Designing a minibinder against glucokinase

The target is glucokinase from Lactobacillales.

Target sequence: MTLGTGVGGGIIAEGNLIHGTAGSGGEIGHMTVEPGGFDCTCGKKGCLETVASATGVVKLARKHAEEYAGNAQLKFIIDDGQEITSKMIFDLAKEGDELAVLVVDRAAYYLGLACSHIGNLLNPAYIVIGGGVSAAGEYLLEQVRTYFADFTFPNVKKTTHIKLAALGNDAGIVGACYLALMETSK

Starting binder sequence: SREVIVLMLVDDEDGNPRAGVVAFSVSASEEEIEEILRENFGDYFESEEEIEEFAAQIASIISDQ

Predicted structure:
């Protein structure tokens, strides 16, 4: 019998979600958050994975810029062919750039929806969001909490708390590195 | 029981977006959290110190009541 550490409404082994019949339990990155959305490498469309990272935010910005009719600094930057990062998008949104605000709102929508699924299924004490999008800080988190509340069963939204954990890196933890602090020089 | 779900949202070494999940009890020690992160998300951290700092934030969240 495989030992589980969870009690009550579910079983969660230490450090692992439910494994599943084929070892694929807990593949939350492939939950559909946007039917008909971006292509995923898994062969499906609209997986959380495609929109919820630093690269995903940039992709959302490029998509929304194509349809955006107004004047926004982010629109100008994209149309001018400049490289953009998720950090730039978050910074512009905090400054009130209308296109960047739209993009961050959409990212928060997808994250809030995904958190609602986790919350409704598992009702954990905490959902901790890590990785590149957490660099947006409380600005993003407040919007994620709003969408989470909209999509989540009342008893769950009162008892499951969404938090951020950051590594001090900008977007894209794989590309962001504190090597200057901890690197043995070579 | 009270659990923590960590939703990790990163780009992998090829630039492809990834979303990963781990779960553990609120009673987990910081060292246990570090080991879970290392075992499941090790490829997404650049150093052991990054793992330790991330785990410390989670431990702080849990202890804040």
């Amino acid at each position: 019998m495989t030992l589980g550490t969870g009690v009550g409404g579910g079983i969660i082994a230490e450090g692992n979600l439910i494994h599943g019949t084929a070892g694929s339990g807990g593949e939350i990155g492939h939950m559909t958050v946007e039917p008909g959305g971006f292509d995923c490498t898994c062969g499906k469309k609209g997986c959380l994975e495609t929109v919820a990272s630093a690269t995903g935010v940039v992709k959302l910005a490029r998509k929304h810029a194509e349809e955006y009719a107004g004047n926004a600094q982010l629109k100008f930057i994209i149309d001018d062919g400049q490289e953009i990062t998720s950090k730039m998008i978050f910074d512009l949104a905090k400054e009130g750039d209308e296109l960047a605000v739209l993009v961050v709102d959409r990212a928060a929508y997808y994250l809030g929806l995904a958190c609602s699924h986790i919350g409704n299924l598992l009702n954990p004490a905490y959902i901790v969001i890590g990785g590149g999008v957490s660099a947006a800080g409380e600005y993003l988190l407040e919007q994620v909490r709003t969408y989470f509340a909209d999509f989540t069963f009342p008893n769950v939204k009162k008892t499951t708390h969404i938090k951020l954990a950051a590594l001090g890196n900008d977007a894209g933890i794989v590309g962001a590195c504190y090597l200057a602090l901890m690197e043995t020089s070579k | 029981s009270r659990e923590v779900i960590v939703l990790m949202l990163v780009d992998d070494e090829d630039g492809n977006p990834r979303a990963g999940v781990v779960a553990f009890s609120v009673s987990a020690s910081e060292e246990e959290i570090e080991e879970i992160l290392r075992e499941n998300f090790g490829d997404y951290f650049e150093s052991e110190e990054e793992i330790e700092e991330f785990a410390a934030q989670i431990a702080s969240i849990i202890s804040d009541q």

All structures and binding outcomes described here are computed predictions, not measurements.

Trial 1. D11F/E13M/N40Y scores far below the starting design, and the binder has no reliable predicted placement. Binder Asp11, on the first strand, normally hydrogen-bonds to target Ser53 and Thr55, which a phenylalanine ring cannot do. Binder Glu13 and Asn40 have no stable target contacts, so losing the aspartate is the likeliest cause, though it is not tested alone.

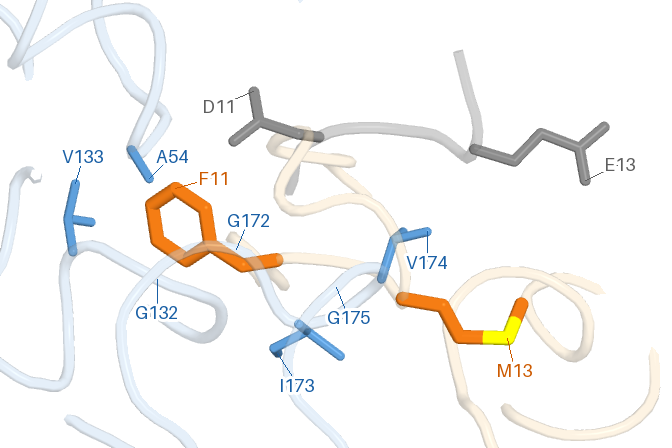
D11F and E13M laid onto the earlier pose near target Ala54, Gly132 and Val133, with old side chains gray, new ones orange and target residues blue. Here and below, any dashes link polar atoms that lie close in one sampled model; only those that persist from model to model count as bonds in the text.

Trial 2. With A19Y/V21H/Q57F, the modelled interface deteriorates sharply and docking becomes uncertain. In the parent sequence, Ala19 and Val21 of the second strand lie against target Glu49 and Ile28, respectively, while Gln57 of the second helix hydrogen-bonds to the target Ala166 backbone. The new rings may crowd these sites, and phenylalanine cannot replace the glutamine's bond.

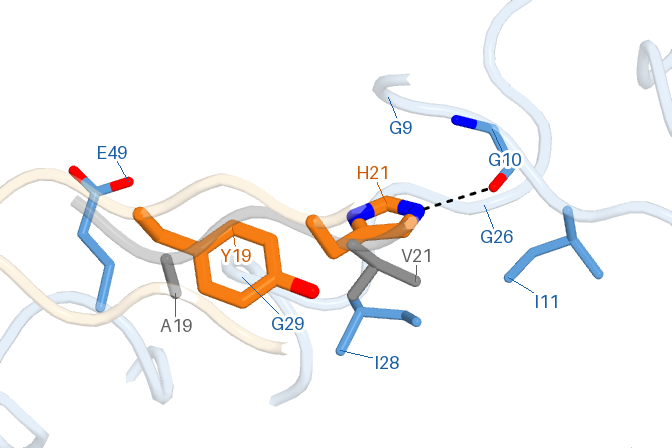
V21H and A19Y near target Gly26, Ile28 and Glu49.

Trial 3. E3Q scores level with the parent sequence and is not adopted. Binder residue 3 stops touching target Ile12 but keeps its backbone hydrogen bonds to target Ala125 and Tyr126. Strand pairing appears to matter more here than charge.

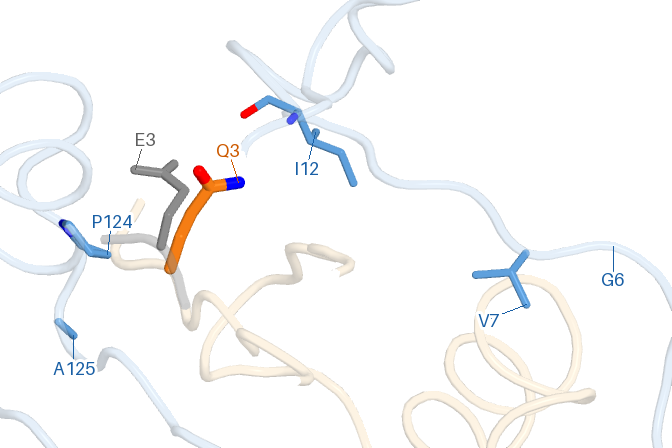
E3Q near target Ile12, Pro124 and Ala125.

Trial 4. E49V leaves the modelled interface about as good as before, and the parent sequence stays. The binder shifts position, but neither glutamate nor valine at this site in its second helix makes lasting contact with the target.

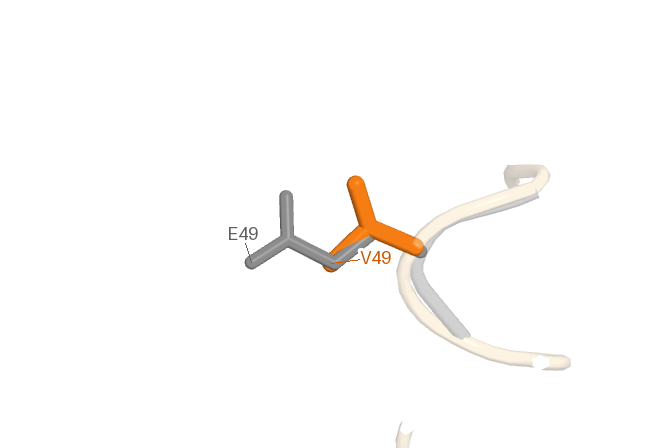
E49V, with the old binder laid onto the new pose and no target residue near enough to draw.

Trial 5. V26F/I36L/E49D falls far below the parent sequence, with no dependable binding arrangement. Of the replaced binder residues, only the loop residue Val26 consistently touches the target, at Tyr126. Phenylalanine may be too large there, although the helical mutations could also disturb the binder's fold.

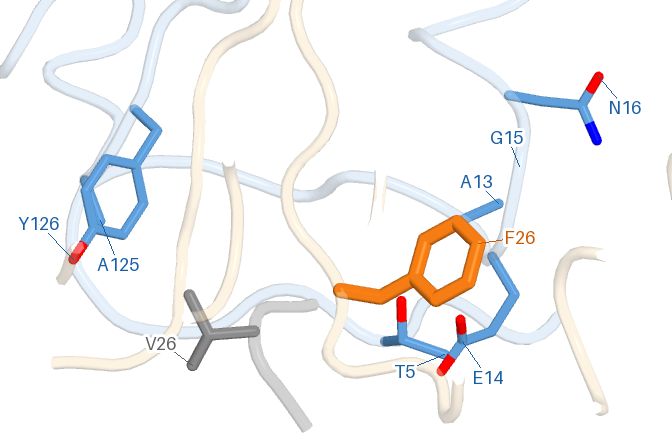
V26F laid onto the earlier pose near target Ala125 and Tyr126.

Trial 6. The modelled interface deteriorates with V10A. Binder Val10, in the first strand, grazes target Ser53 and Gly131, whereas alanine reaches only Ser53. The binder moves, and a new backbone hydrogen bond between its Val21 and target Gly10 does not compensate. Valine favors strands more than alanine does, so it may help hold this segment in shape.

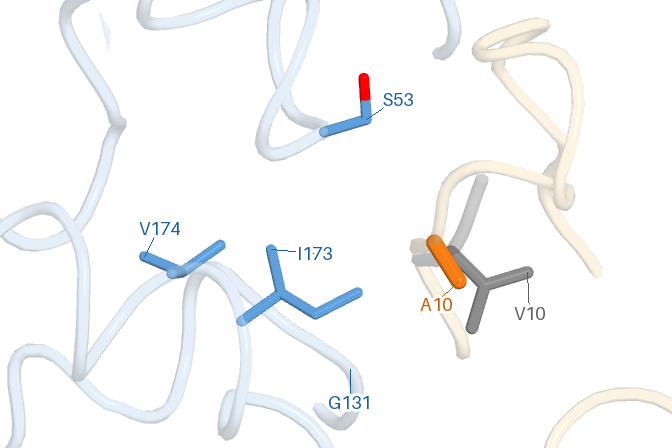
V10A near target Ser53 and Gly131.

Trial 7. F24W scores far below the parent sequence, and the model cannot place the binder with confidence. Binder Phe24, in the second strand, only brushes target Ile12. That slight contact does not explain the result, but the larger indole may upset packing within the binder or against the target.

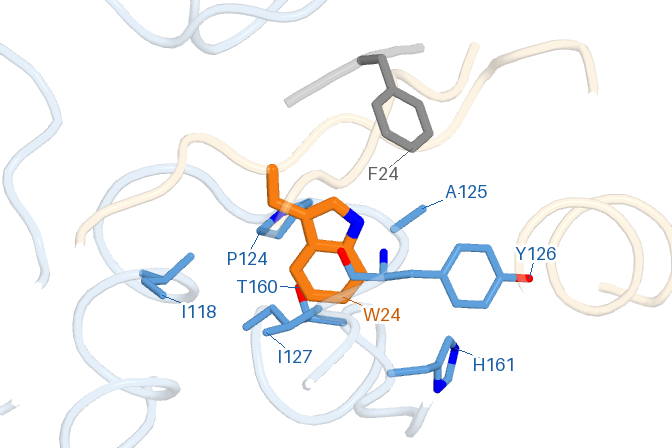
F24W laid onto the earlier pose near target Ile118, Pro124 and Tyr126.

Trial 8. With A19S, the modelled interface improves, and this variant becomes the parent sequence. Serine keeps alanine's packing and backbone hydrogen bond to target Glu49 and adds a side-chain bond, a hydroxyl being a compact partner for a carboxylate. Nearby contacts rearrange. Binder Leu7 trades target Leu48 for Ile28, binder Leu9 picks up Leu48, and binder Asp11 bonds to the target Ala54 backbone. The gain comes despite losing the salt bridge from binder Arg18 to target Glu49 and the backbone bond from binder Leu9 to target Gly132.

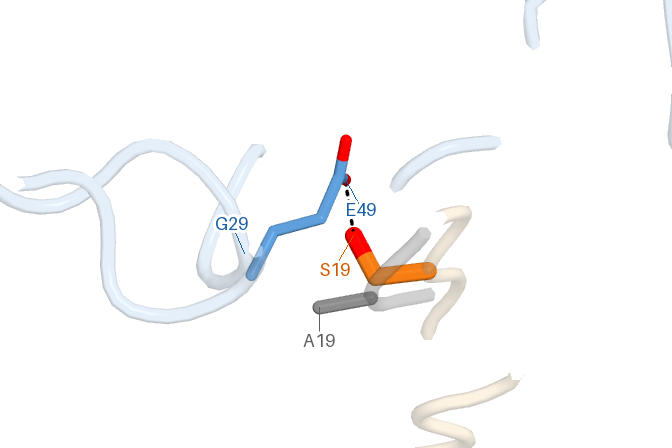
A19S near target Gly29 and Glu49.

Trial 9. E3V/V6A/V21Q makes the modelled interface deteriorate greatly. Binder Val3 keeps the strand pairing but no longer touches target Ile12, and Ala6, like the valine before it, just reaches target Val128. Binder Gln21 gives up packing against target Gly9, stays against Ile28, and hydrogen-bonds to the Gly26 and Ile28 backbones. The binder shifts, and its Glu50 loses a bond to the target Gly168 backbone. New hydrogen bonds evidently do not guarantee a gain, perhaps because burying an amide is costly.

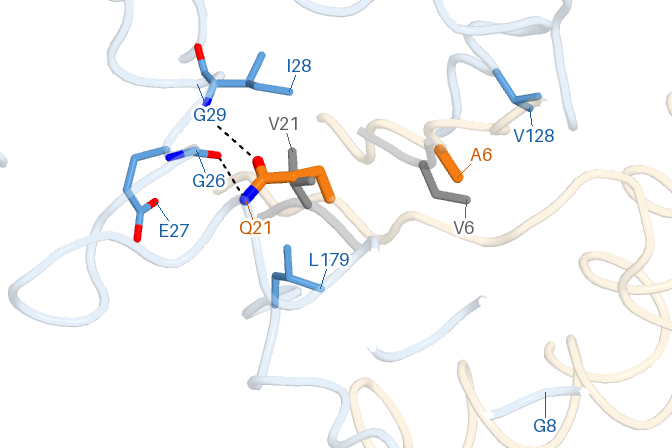
V21Q and V6A near target Gly26, Ile28 and Val128.

Trial 10. R18V scores far below the parent sequence and leaves the binder's placement unresolved. Binder Arg18, on the second strand, now makes only glancing contact with target Glu49, so contacts alone do not account for the loss. Its positive charge may still help near that acidic residue.

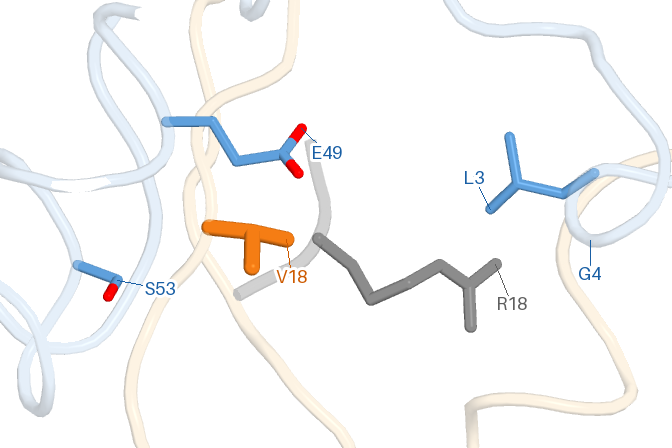
R18V laid onto the earlier pose near target Glu49 and Ser53.

Trial 11. L9F/V21M/Q65N scores above the parent sequence and replaces it. Binder Leu9 touches target Leu48 and Ala52, while Phe9 also reaches Ile28, Leu111 and Ile129 and restores the backbone bond to Gly132. The ring seems to fill this hydrophobic pocket more completely. Binder Met21 stays against target Ile28 while exchanging Gly9 for Gly26, and terminal Asn65 rests on target Tyr126, which glutamine only skims. Binder Leu7 also gains target Ile118 and Ile127. The three mutations arrive together, so none can take sole credit.

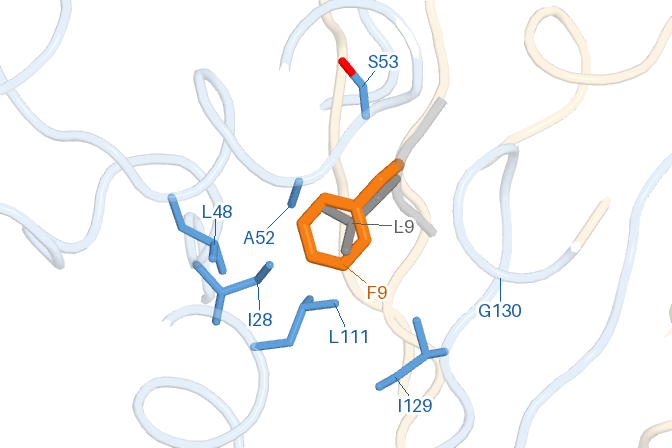
L9F near target Ile28, Leu48, Ala52, Leu111 and Ile129.

Trial 12. Under F9A/S19N/D64V, the modelled interface deteriorates severely, and no trustworthy complex emerges. Alanine at binder position 9 would leave the hydrophobic pocket largely empty, and asparagine at 19 may fit target Glu49 less well than the smaller serine. Binder Asp64 has no regular target partner, making the first two mutations the stronger suspects.

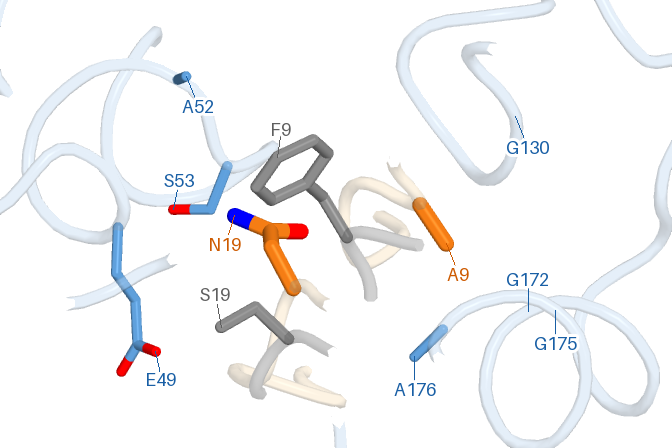
F9A and S19N near target Glu49, Ala52 and Gly130.

Trial 13. Y44E lands far below the parent sequence. Neither residue at this site in the binder's first helix touches the target steadily, yet binder Glu50 loses its packing against target Leu167. The effect is probably indirect, with the tyrosine supporting the binder's helices in a way that glutamate cannot.

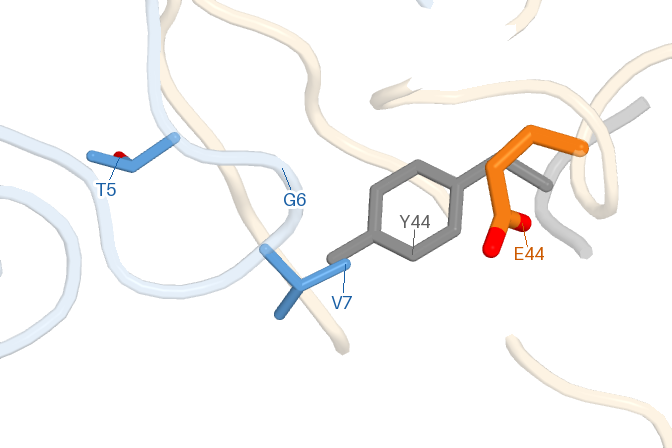
Y44E near target Thr5, Gly6 and Val7.

Trial 14. The modelled interface deteriorates steeply with N16R/I33M/N40D. Binder Asn40, in the first helix, lies against target Gly8, a contact aspartate loses. Binder Arg16 newly grazes target Thr41, and position 33 stays clear of the target. Elsewhere, binder Val26 leaves target Tyr126, and binder Glu50 leaves target Leu167 and Gly168. Such scattered losses suggest a subtly altered fold, with no single mutation clearly responsible.

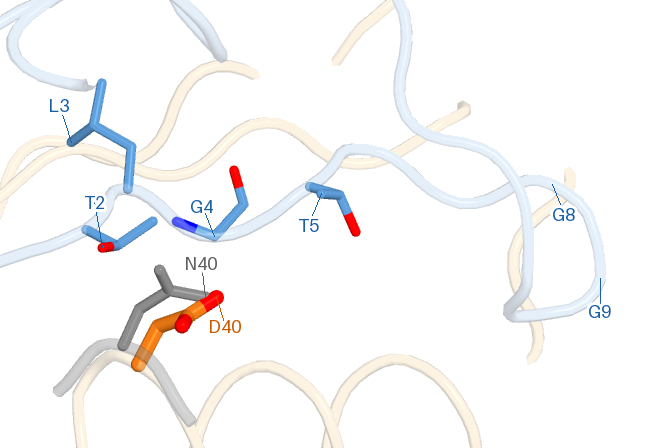
N40D near target Thr5, Gly8 and Gly9.

Trial 15. S1Q scores about the same as the parent sequence and is not kept. The binder's first residue has no persistent target contact in either form, and losing the contact between binder Met8 and target Leu167 has little apparent cost.

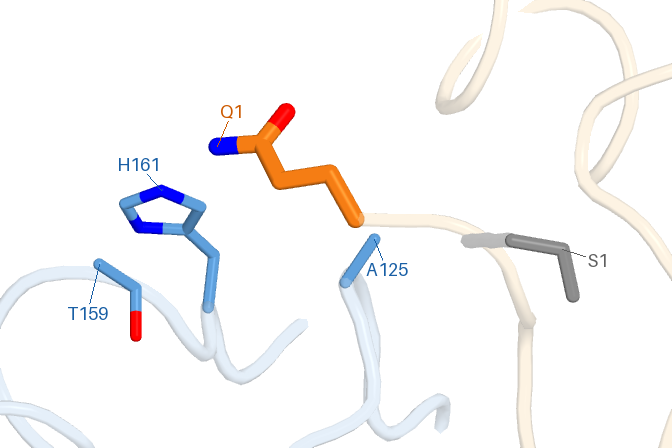
S1Q, with the old binder laid onto the new pose, near target Ala125, Thr159 and His161.

The best design comes from trial 11 and carries L9F/A19S/V21M/Q65N. It scores far above the starting design, and its interface is predicted with confidence.

Final binder sequence: SREVIVLMFVDDEDGNPRSGMVAFSVSASEEEIEEILRENFGDYFESEEEIEEFAAQIASIISDN

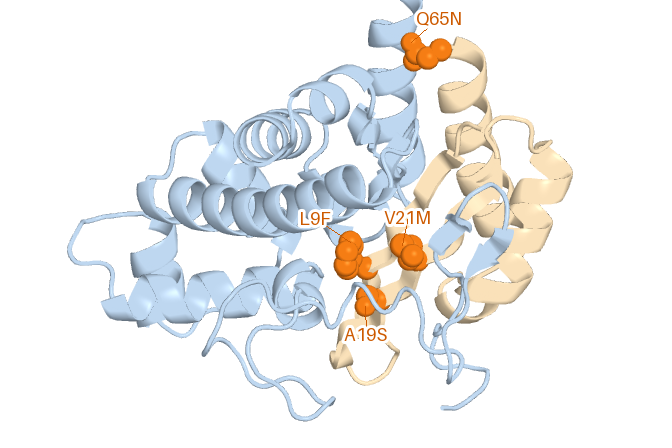
The final complex, with the target pale blue, the binder pale orange and side chains that differ from the start as orange spheres.

For this target, the predictions favor a binder strand that pairs, through positions 3, 5, 7 and 9, with the target backbone from Ala125 to Gly132. Binder Ile5, Leu7 and Phe9 supply hydrophobic side chains, with Phe9 in the pocket around target Leu48, Leu111 and Ile129. Polar contacts lie alongside: binder Asp11 meets target Ser53 and Thr55, and a small hydroxyl at binder position 19 suits target Glu49. Binder position 21 fares best in designs with a nonpolar side chain against target Ile28. From the second helix, binder Phe54 and Ile61 cover the target strands near Gly130 and Tyr126, while Glu50 and Gln57 bond to the backbone of the target loop holding Gly168 and Ala166.

The predictions argue against the binder mutations V10A, R18V, F24W and Y44E, even though these positions touch the target little or not at all. Less certainly, since the evidence comes from combined mutations, they disfavor shrinking binder residue 9, placing rings at 11, 19, 26 or 57, and making 21 polar.